User: The target is a 2Fe-2S ferredoxin-type domain-containing protein: MASHKVTLRLSQGIQVPFHSELHSCLLEALEDSRIPAEYQCREGYCGSCRVTLLKGKVGYKQHPLAFIQQGEILPCCCHPLSDIEIA

The starting antibody Fv, numbered sequentially along each chain, is: VH: EVQLVQSGAEVKKPGDSLKISCKGSGYTFTKYDIGWVRQKPGKGLEWMGIIDTKEDETRYSPSSLGQVSISVDKSISTAYLQWSSLKASDTAMYYCARDAYDGGVTYVAPGFDYWGQGTLVTVSS VL: QSVLTQPPSVSAAPGQKVTISCSGSNSNELIELFSWYQQLPETAPKLLIYESNKRPSGIPDRFSGSKSGTSATLGITGLQTGDEADYYCGTIDVKQESHVFGTGTKVTVL

A model of the two together, with the target as the first chain:
Amino acid sequence: MASHKVTLRLSQGIQVPFHSELHSCLLEALEDSRIPAEYQCREGYCGSCRVTLLKGKVGYKQHPLAFIQQGEILPCCCHPLSDIEIA
Amino acid sequence: EVQLVQSGAEVKKPGDSLKISCKGSGYTFTKYDIGWVRQKPGKGLEWMGIIDTKEDETRYSPSSLGQVSISVDKSISTAYLQWSSLKASDTAMYYCARDAYDGGVTYVAPGFDYWGQGTLVTVSS
Amino acid sequence: QSVLTQPPSVSAAPGQKVTISCSGSNSNELIELFSWYQQLPETAPKLLIYESNKRPSGIPDRFSGSKSGTSATLGITGLQTGDEADYYCGTIDVKQESHVFGTGTKVTVL
């Protein structure tokens, strides 16, 4: 069971917990902490949930179909593998 | 030329301490994680753990947690695998390997693109 | 505990094709992206396939990879005596935050 801190740079550095036993992806952790997040498909093919990863690492169980530029992640389908910071 | 050069073979007794090394060259050492992989005689590859060489953060397999220590000295581009008290069951070939995906801000994918030559550790009475 | 199961051995005559399966266990926390390694006798492993189907520079195109869900397949066409080695698949378990190697397959050239 893994727990990580998610730091929201654009929300004054508020930290949100991610717990692998509770959250199947980053978006679920954000939703549990009532952080507004944009999404449409929740499966990584549209890219609407796209945010910038400033620090740390994430993994994808299924590689997303949406185009991802360097430094971007899709909270709707990614899994933090360390403490992360997003913007 | 990316190279990972490991320290030489070791013959030890149960209870001995040991620290083996893996020196990286030909690339920016702190940009890539270093993993350690064990291969017991006649057996397959077993991932032991990995170190983020930039942040000095480690992850261990369940079987390695509390059994070994992984560390890095960034000033000499060297990763280490260390036992405080060896057991006969620690007899194995030990490889270091570079994660193919840099340790910066990115997603993680499987792949070790460069491997050390291996360090044979023999633990016997 | 995530396990990547491979057949213990496969064999074929020179010039033939072999395939090696790599199947994820019921844990289902594995990344659906795979690497493959070749370990020639008494040598370190070498990266053969990354991102399930891509070859590093220097790996001939008779080595190929594919995937379906948490399962992967390595194909070797035009089998040569120099291909006699152990082959391992690899992936990552996102819940355990661990790299996982397959159980290994010995390829024998008859």

Model: All structures and binding effects here come from computation rather than measurement.

User: Does VL E32D bind more tightly or more loosely than the starting design?

Model: Neither; it is predicted to bind about as well. This CDR-L1 residue keeps its backbone hydrogen bond to target K61 and trades a hydrogen bond to Q62 for one to the H63 backbone. The shorter acid seems to find an equivalent partner. The starting design remains the incumbent.

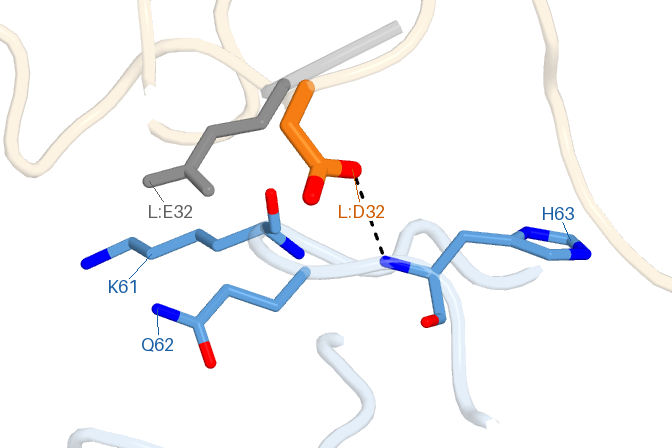
VL E32D beside target K61, Q62 and H63, with the old side chain gray, the new one orange and target residues blue. Only one of the repeated predictions is pictured each time, with dashes for its possible hydrogen bonds; some don't hold up in repeat predictions, and the text doesn't count them.

User: Any binding benefit from VH T106S with Y107W?

Model: No predicted benefit, no harm, so neither is kept. In CDR-H3, the serine hydrogen-bonds to the backbone of target E72, where threonine paired with that of V58. Tryptophan covers target Y60 and H63 as tyrosine did, but leaves V58.

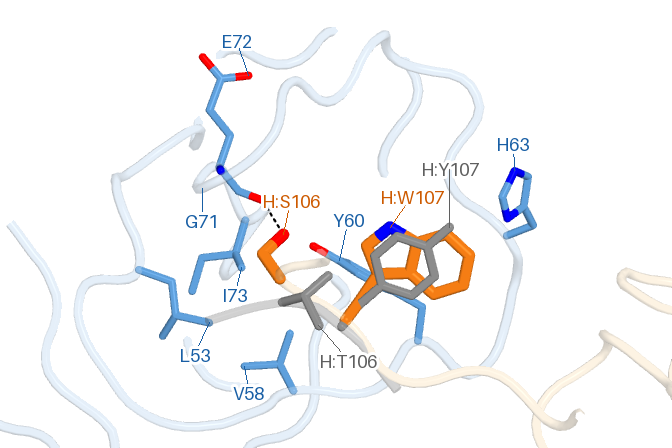
VH T106S and Y107W among target L53, V58, Y60, H63 and G71 to I73.

User: Which direction does binding move with VL V94P?

Model: Downward in the prediction, so valine stays. It rests against target K61, H79 and L81, whereas the mutant has no reliable modelled placement. Proline may distort CDR-L3 by restricting its backbone, though that is an inference.

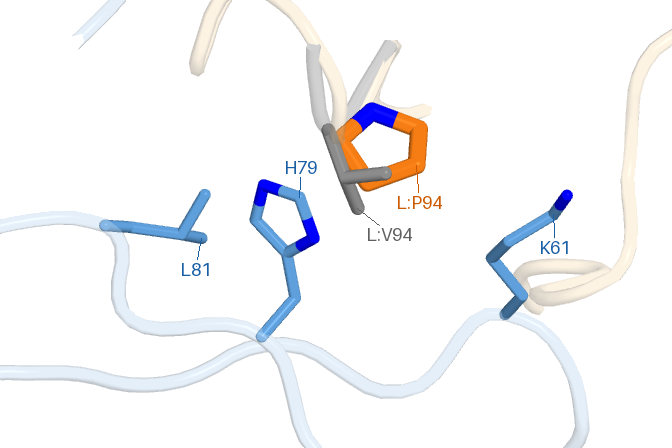
VL V94P laid onto the earlier pose, near target K61, H79 and L81.

User: How do VH D33F and Y107H affect the bound state?

Model: It is predicted to be destabilised, and both are dropped. Again the pose is uncertain. Phenylalanine cannot replace the CDR-H1 salt bridge from D33 to target K57, and histidine offers less surface to target V58, Y60 and H63. Either could be responsible.

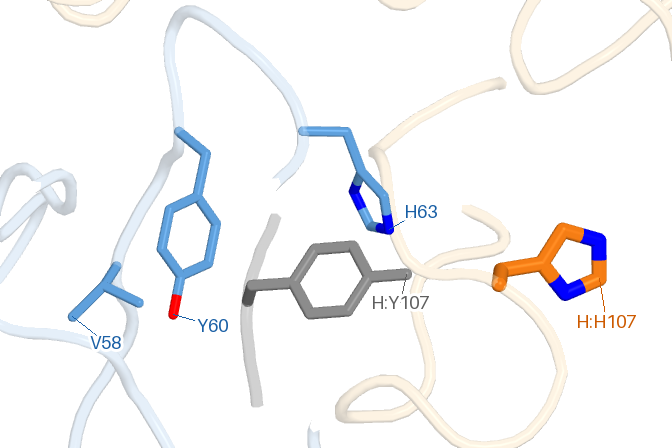
VH Y107H laid onto the earlier pose, near target V58, Y60 and H63.

User: Compare VH Y107W plus VL V94L with the incumbent: which binds more tightly?

Model: The mutant, by prediction, and it becomes the incumbent. Tryptophan keeps tyrosine's partners, while leucine adds target G59 to valine's, although VH D52 loses its salt bridge to target K57. Leucine's longer reach plausibly helps, but neither edit is tested alone.

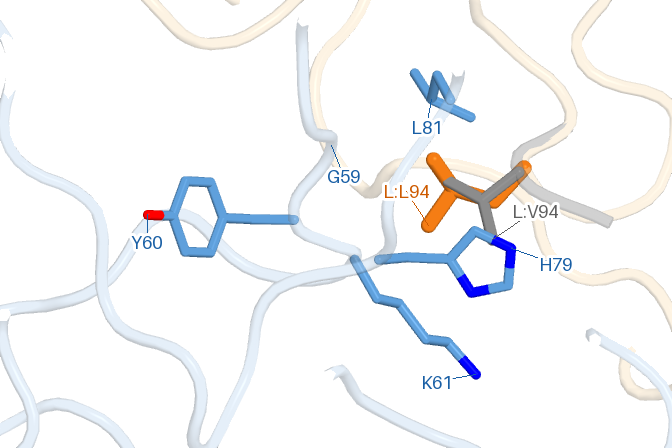
VL V94L against target G59, Y60, K61, H79 and L81.

User: Do VH T106P and VL I31G make binding tighter or looser?

Model: Looser, as modelled, so both are discarded. Proline has neither a backbone NH nor a hydroxyl, and threonine's hydrogen bonds to the target V58 and E72 backbones disappear. Glycine gives up a faint contact with target Y60. The lost bonds are a plausible cause, but the edits cannot be separated.

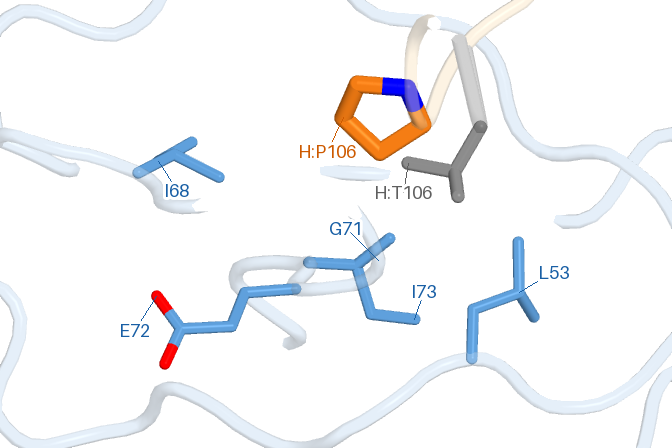
VH T106P near target L53, I68, G71, E72 and I73.

User: Any benefit from VH T106S alone?

Model: None is predicted, nor any harm, and threonine stays. Serine retains the contact with target L53 and the hydrogen bond to the E72 backbone, while losing G71 and the V58 backbone bond. Threonine's methyl group appears dispensable here.

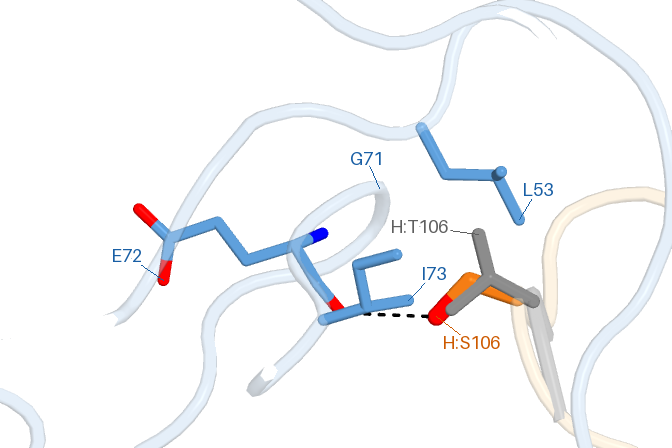
VH T106S near target L53, G71, E72 and I73.

User: Which way does binding move with VH D52F, VH V108F and VL N28Q?

Model: Predicted binding falls, and the incumbent stands. VH F52 meets target K57 but cannot pair with its charge. VH F108 lies against target H63, abandoning valine's contacts with K57 and L81 and its backbone bond to V58. VL Q28 loses a marginal touch on target K61. No single edit can be blamed.

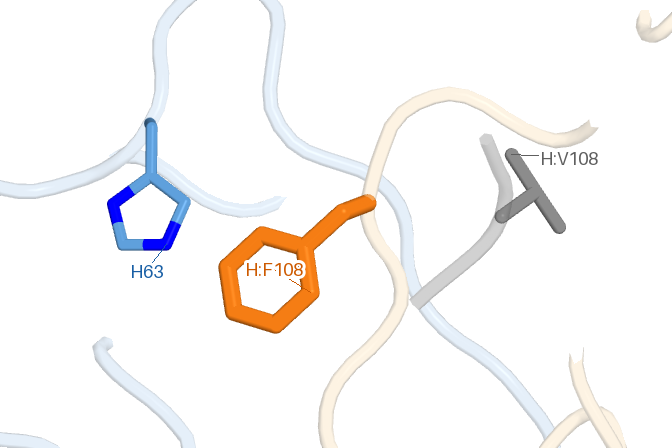
VH V108F beside target H63, with the old binder laid onto the new pose.

User: What does VH V108D do to the bound state?

Model: It destabilises the modelled complex and is rejected. Aspartate only grazes target V58 and L81, and neighbouring VH T106 and W107 lose hold of V58 too. Although target K57 is close, this spot seems to want a largely nonpolar side chain rather than a charge.

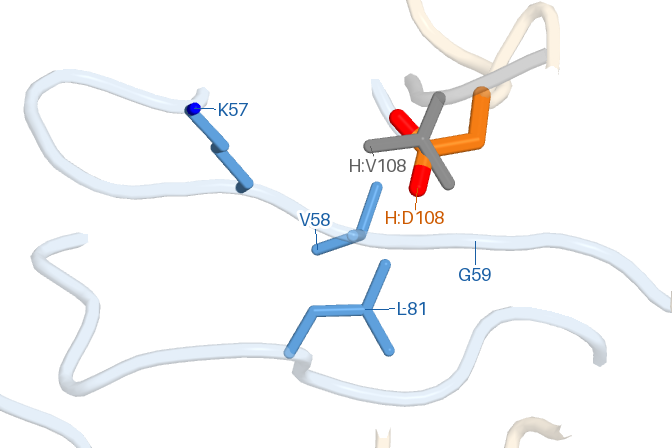
VH V108D near target K57, V58, G59 and L81.

User: Which binds more tightly, VL L30N with L94F or the incumbent?

Model: The incumbent is predicted to. VL residue 30 only brushes target K61 either way. Phenylalanine adds target Y60 and a backbone hydrogen bond to H79, but the pose shifts, breaking the bonds from VH T106 to target E72 and VL E32 to target K61. The ring may be too bulky, though it is not tested alone.

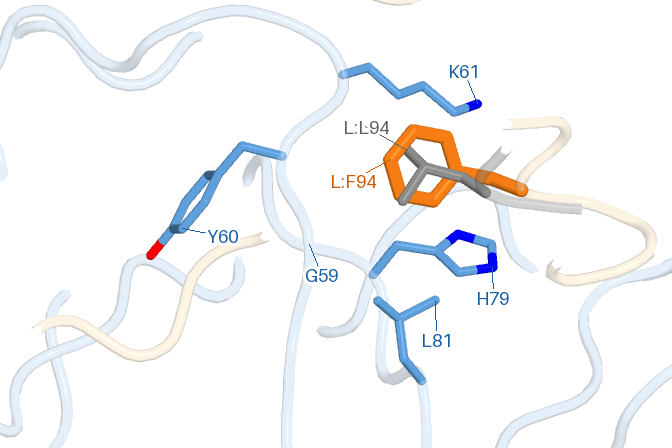
VL L94F against target G59, Y60, K61, H79 and L81.

User: Does VH W107V bind more tightly or more loosely?

Model: More tightly, according to the prediction, making it the incumbent. Valine keeps target Y60 but gives up V58 and H63. Meanwhile VL L94 reaches target Y60, and VH D52 regains its salt bridge to K57. A smaller side chain may let the surrounding loops settle better.

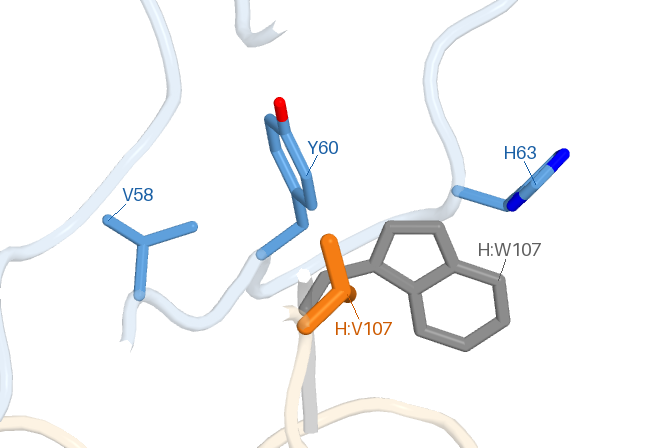
VH W107V beside target V58, Y60 and H63.

User: Any benefit from VH D33E, VH V108Y and VL L33Y?

Model: Yes, a predicted benefit, and all three carry forward. VH E33 preserves the salt bridge to target K57. VH Y108 keeps valine's contacts with target K57 and L81 and its V58 backbone bond. VL Y33 just reaches target H63, where leucine had no stable partner. Nearby, VL E32 switches its backbone bond from target K61 to Y60. The gain belongs to the set.

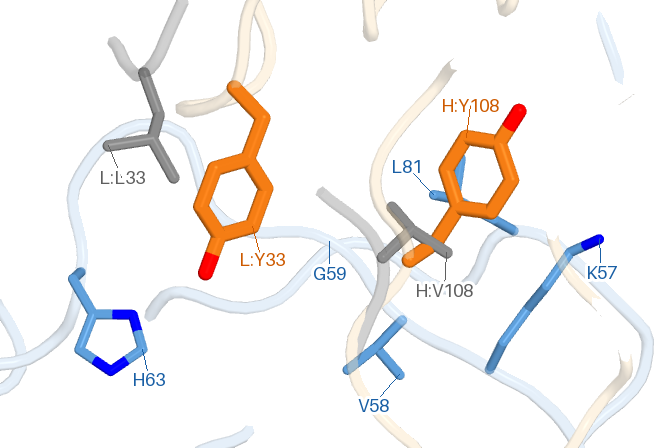
VH V108Y and VL L33Y near target K57, V58, G59, H63 and L81.

User: Where does binding go with VH T106G, VL E32D and VL E97S?

Model: Nowhere; the prediction stays flat and the incumbent holds. Glycine loses target L53 and the V58 backbone bond. Aspartate still bonds to the target H63 backbone, but no longer to its side chain. Serine, in CDR-L3, keeps the hydrogen bond to target H4. Opposing effects could be cancelling.

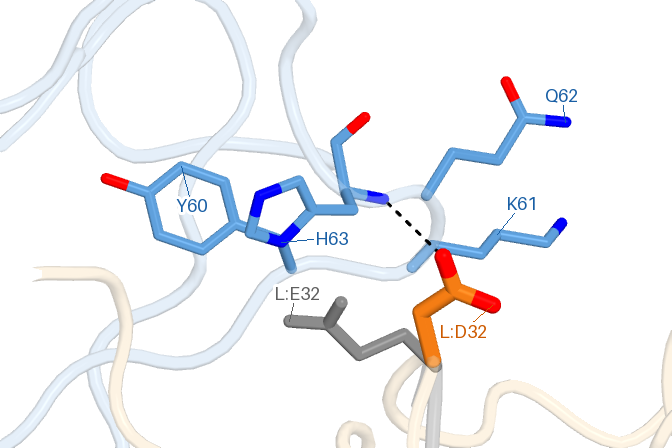
VL E32D beside target Y60, K61, Q62 and H63.

User: How would you characterise the impact of VH V107W on the bound state?

Model: It is strongly destabilised in the prediction, so valine stays. Tryptophan adds target H63 to Y60, but the pose moves and VH T106 and Y108 lose their backbone bonds to target V58. The ring was accommodated earlier, so it may fit less well among the newer residues, such as adjacent VH Y108.

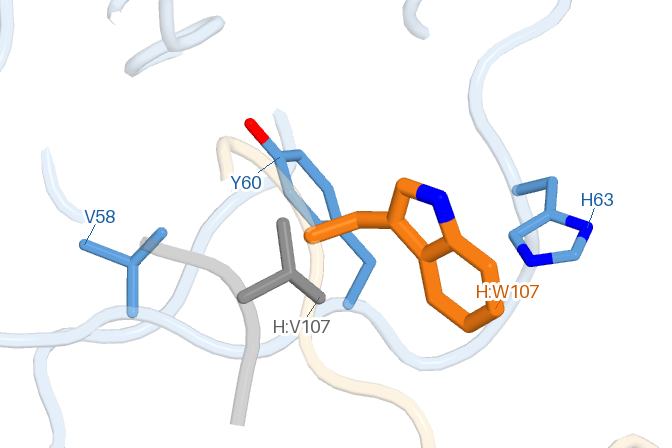
VH V107W beside target V58, Y60 and H63.

User: Compare VL E97S alone with the incumbent: which binds more tightly?

Model: The mutant is predicted to, and it takes over. Serine keeps the hydrogen bond to target H4 and the L81 contact while shedding A2 and S20. Elsewhere, VH E55 gains a salt bridge to target K55, although the CDR-H3 backbone bonds to V58 go. A small neutral residue may sit more easily beside L81. This also suggests that VH T106G and VL E32D together masked its benefit.

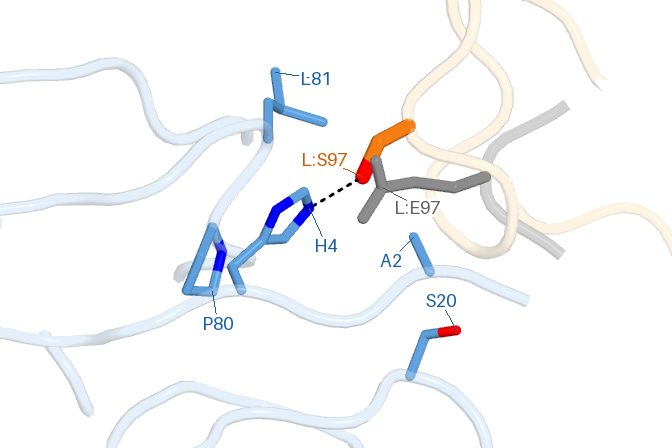
VL E97S near target A2, H4, S20, P80 and L81.

User: Is binding tighter or looser with VH G103D, VH Y108S and VL E32D?

Model: Looser in the model, so none is kept. VH residue 103 loses its backbone bond to target Q70. Serine bonds to the target V58 backbone but uncovers K57 and L81, and VH E33 loses its K57 salt bridge. VL D32 no longer hydrogen-bonds to target H63. Any of these could contribute.

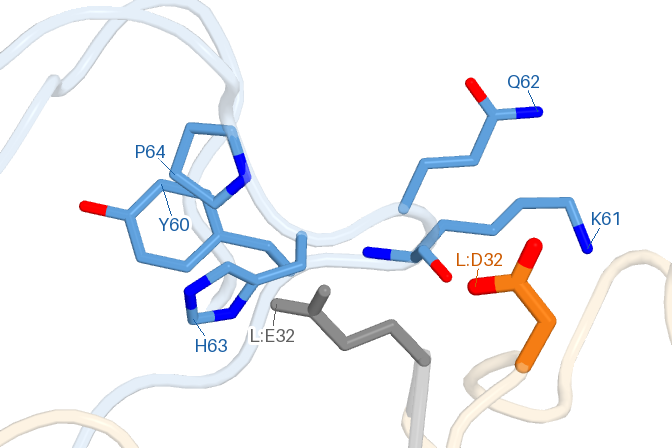
VL E32D near target Y60, K61, Q62, H63 and P64.

User: Any benefit from VH G104S, VH V107I and VL E29Q?

Model: No predicted gain or loss, so the incumbent stays. VH residue 104 still only skims target Q70, and VL Q29 adds a hydrogen bond to target K61. Isoleucine meets target Y60, H63 and P64 just as valine now does, suggesting room for either branched side chain.

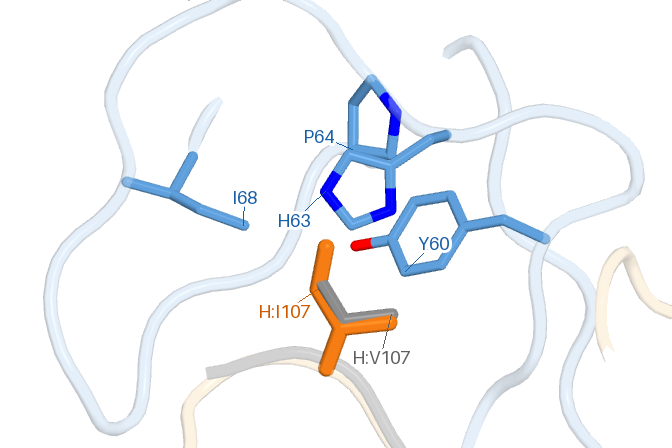
VH V107I near target Y60, H63, P64 and I68.

User: Which direction does binding move with VL E32D and L94I?

Model: Downward, as predicted, and both are dropped. Aspartate falls short of the target H63 side chain, and isoleucine keeps K61 and H79 but loses G59. Lost reach could explain either. E32D was neutral alone in the starting design, but glutamate had no bond to H63 then.

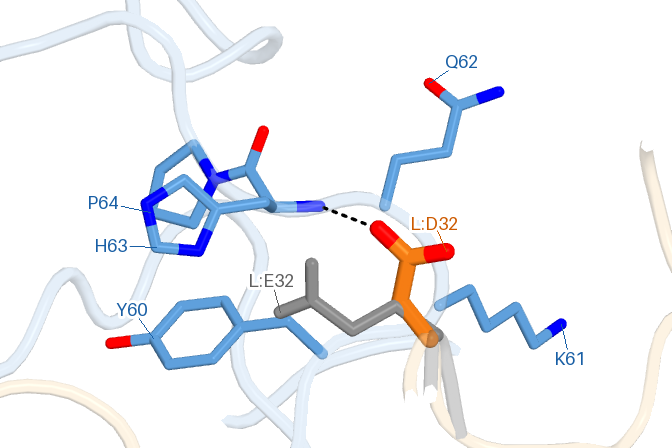
VL E32D beside target Y60, K61, Q62, H63 and P64.

User: Which design is best overall?

Model: The one carrying VH D33E, Y107V and V108Y with VL L33Y, V94L and E97S. It is predicted to bind far better than the start, with a confidently modelled interface: VH: EVQLVQSGAEVKKPGDSLKISCKGSGYTFTKYEIGWVRQKPGKGLEWMGIIDTKEDETRYSPSSLGQVSISVDKSISTAYLQWSSLKASDTAMYYCARDAYDGGVTVYAPGFDYWGQGTLVTVSS VL: QSVLTQPPSVSAAPGQKVTISCSGSNSNELIEYFSWYQQLPETAPKLLIYESNKRPSGIPDRFSGSKSGTSATLGITGLQTGDEADYYCGTIDLKQSSHVFGTGTKVTVL

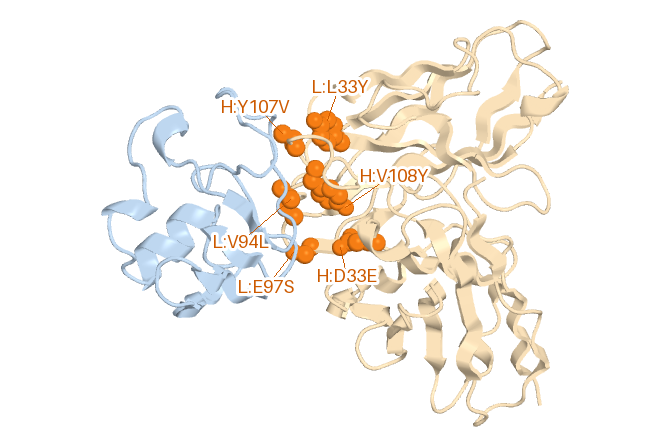
The final complex, with the target pale blue, the binder pale orange and side chains that differ from the start as orange spheres.

User: What does this target want from a binder?

Model: The predictions favor covering the target's K57 to P64 loop and the patch around H79 and L81. Acids at VH 33 and 55 pair with target K57 and K55. Valine or isoleucine suits VH 107 against target Y60, H63 and P64, while tyrosine at VH 108 spans K57 and L81.

In VL, they favor leucine at 94 against target G59, K61 and H79, and a small neutral hydrogen-bonding residue at 97 for target H4. Glutamate at 32 and tyrosine at 33 both hydrogen-bond to target H63.

They disfavor proline at VL 94, aspartate at VH 108, and tryptophan at VH 107, especially in the later background. Proline at VH 106, phenylalanine at VH 33 or VL 94, and serine at VH 108 are suspect, though seen only alongside other edits. Extra bulk seems useful only when the neighbouring loops can keep their grip.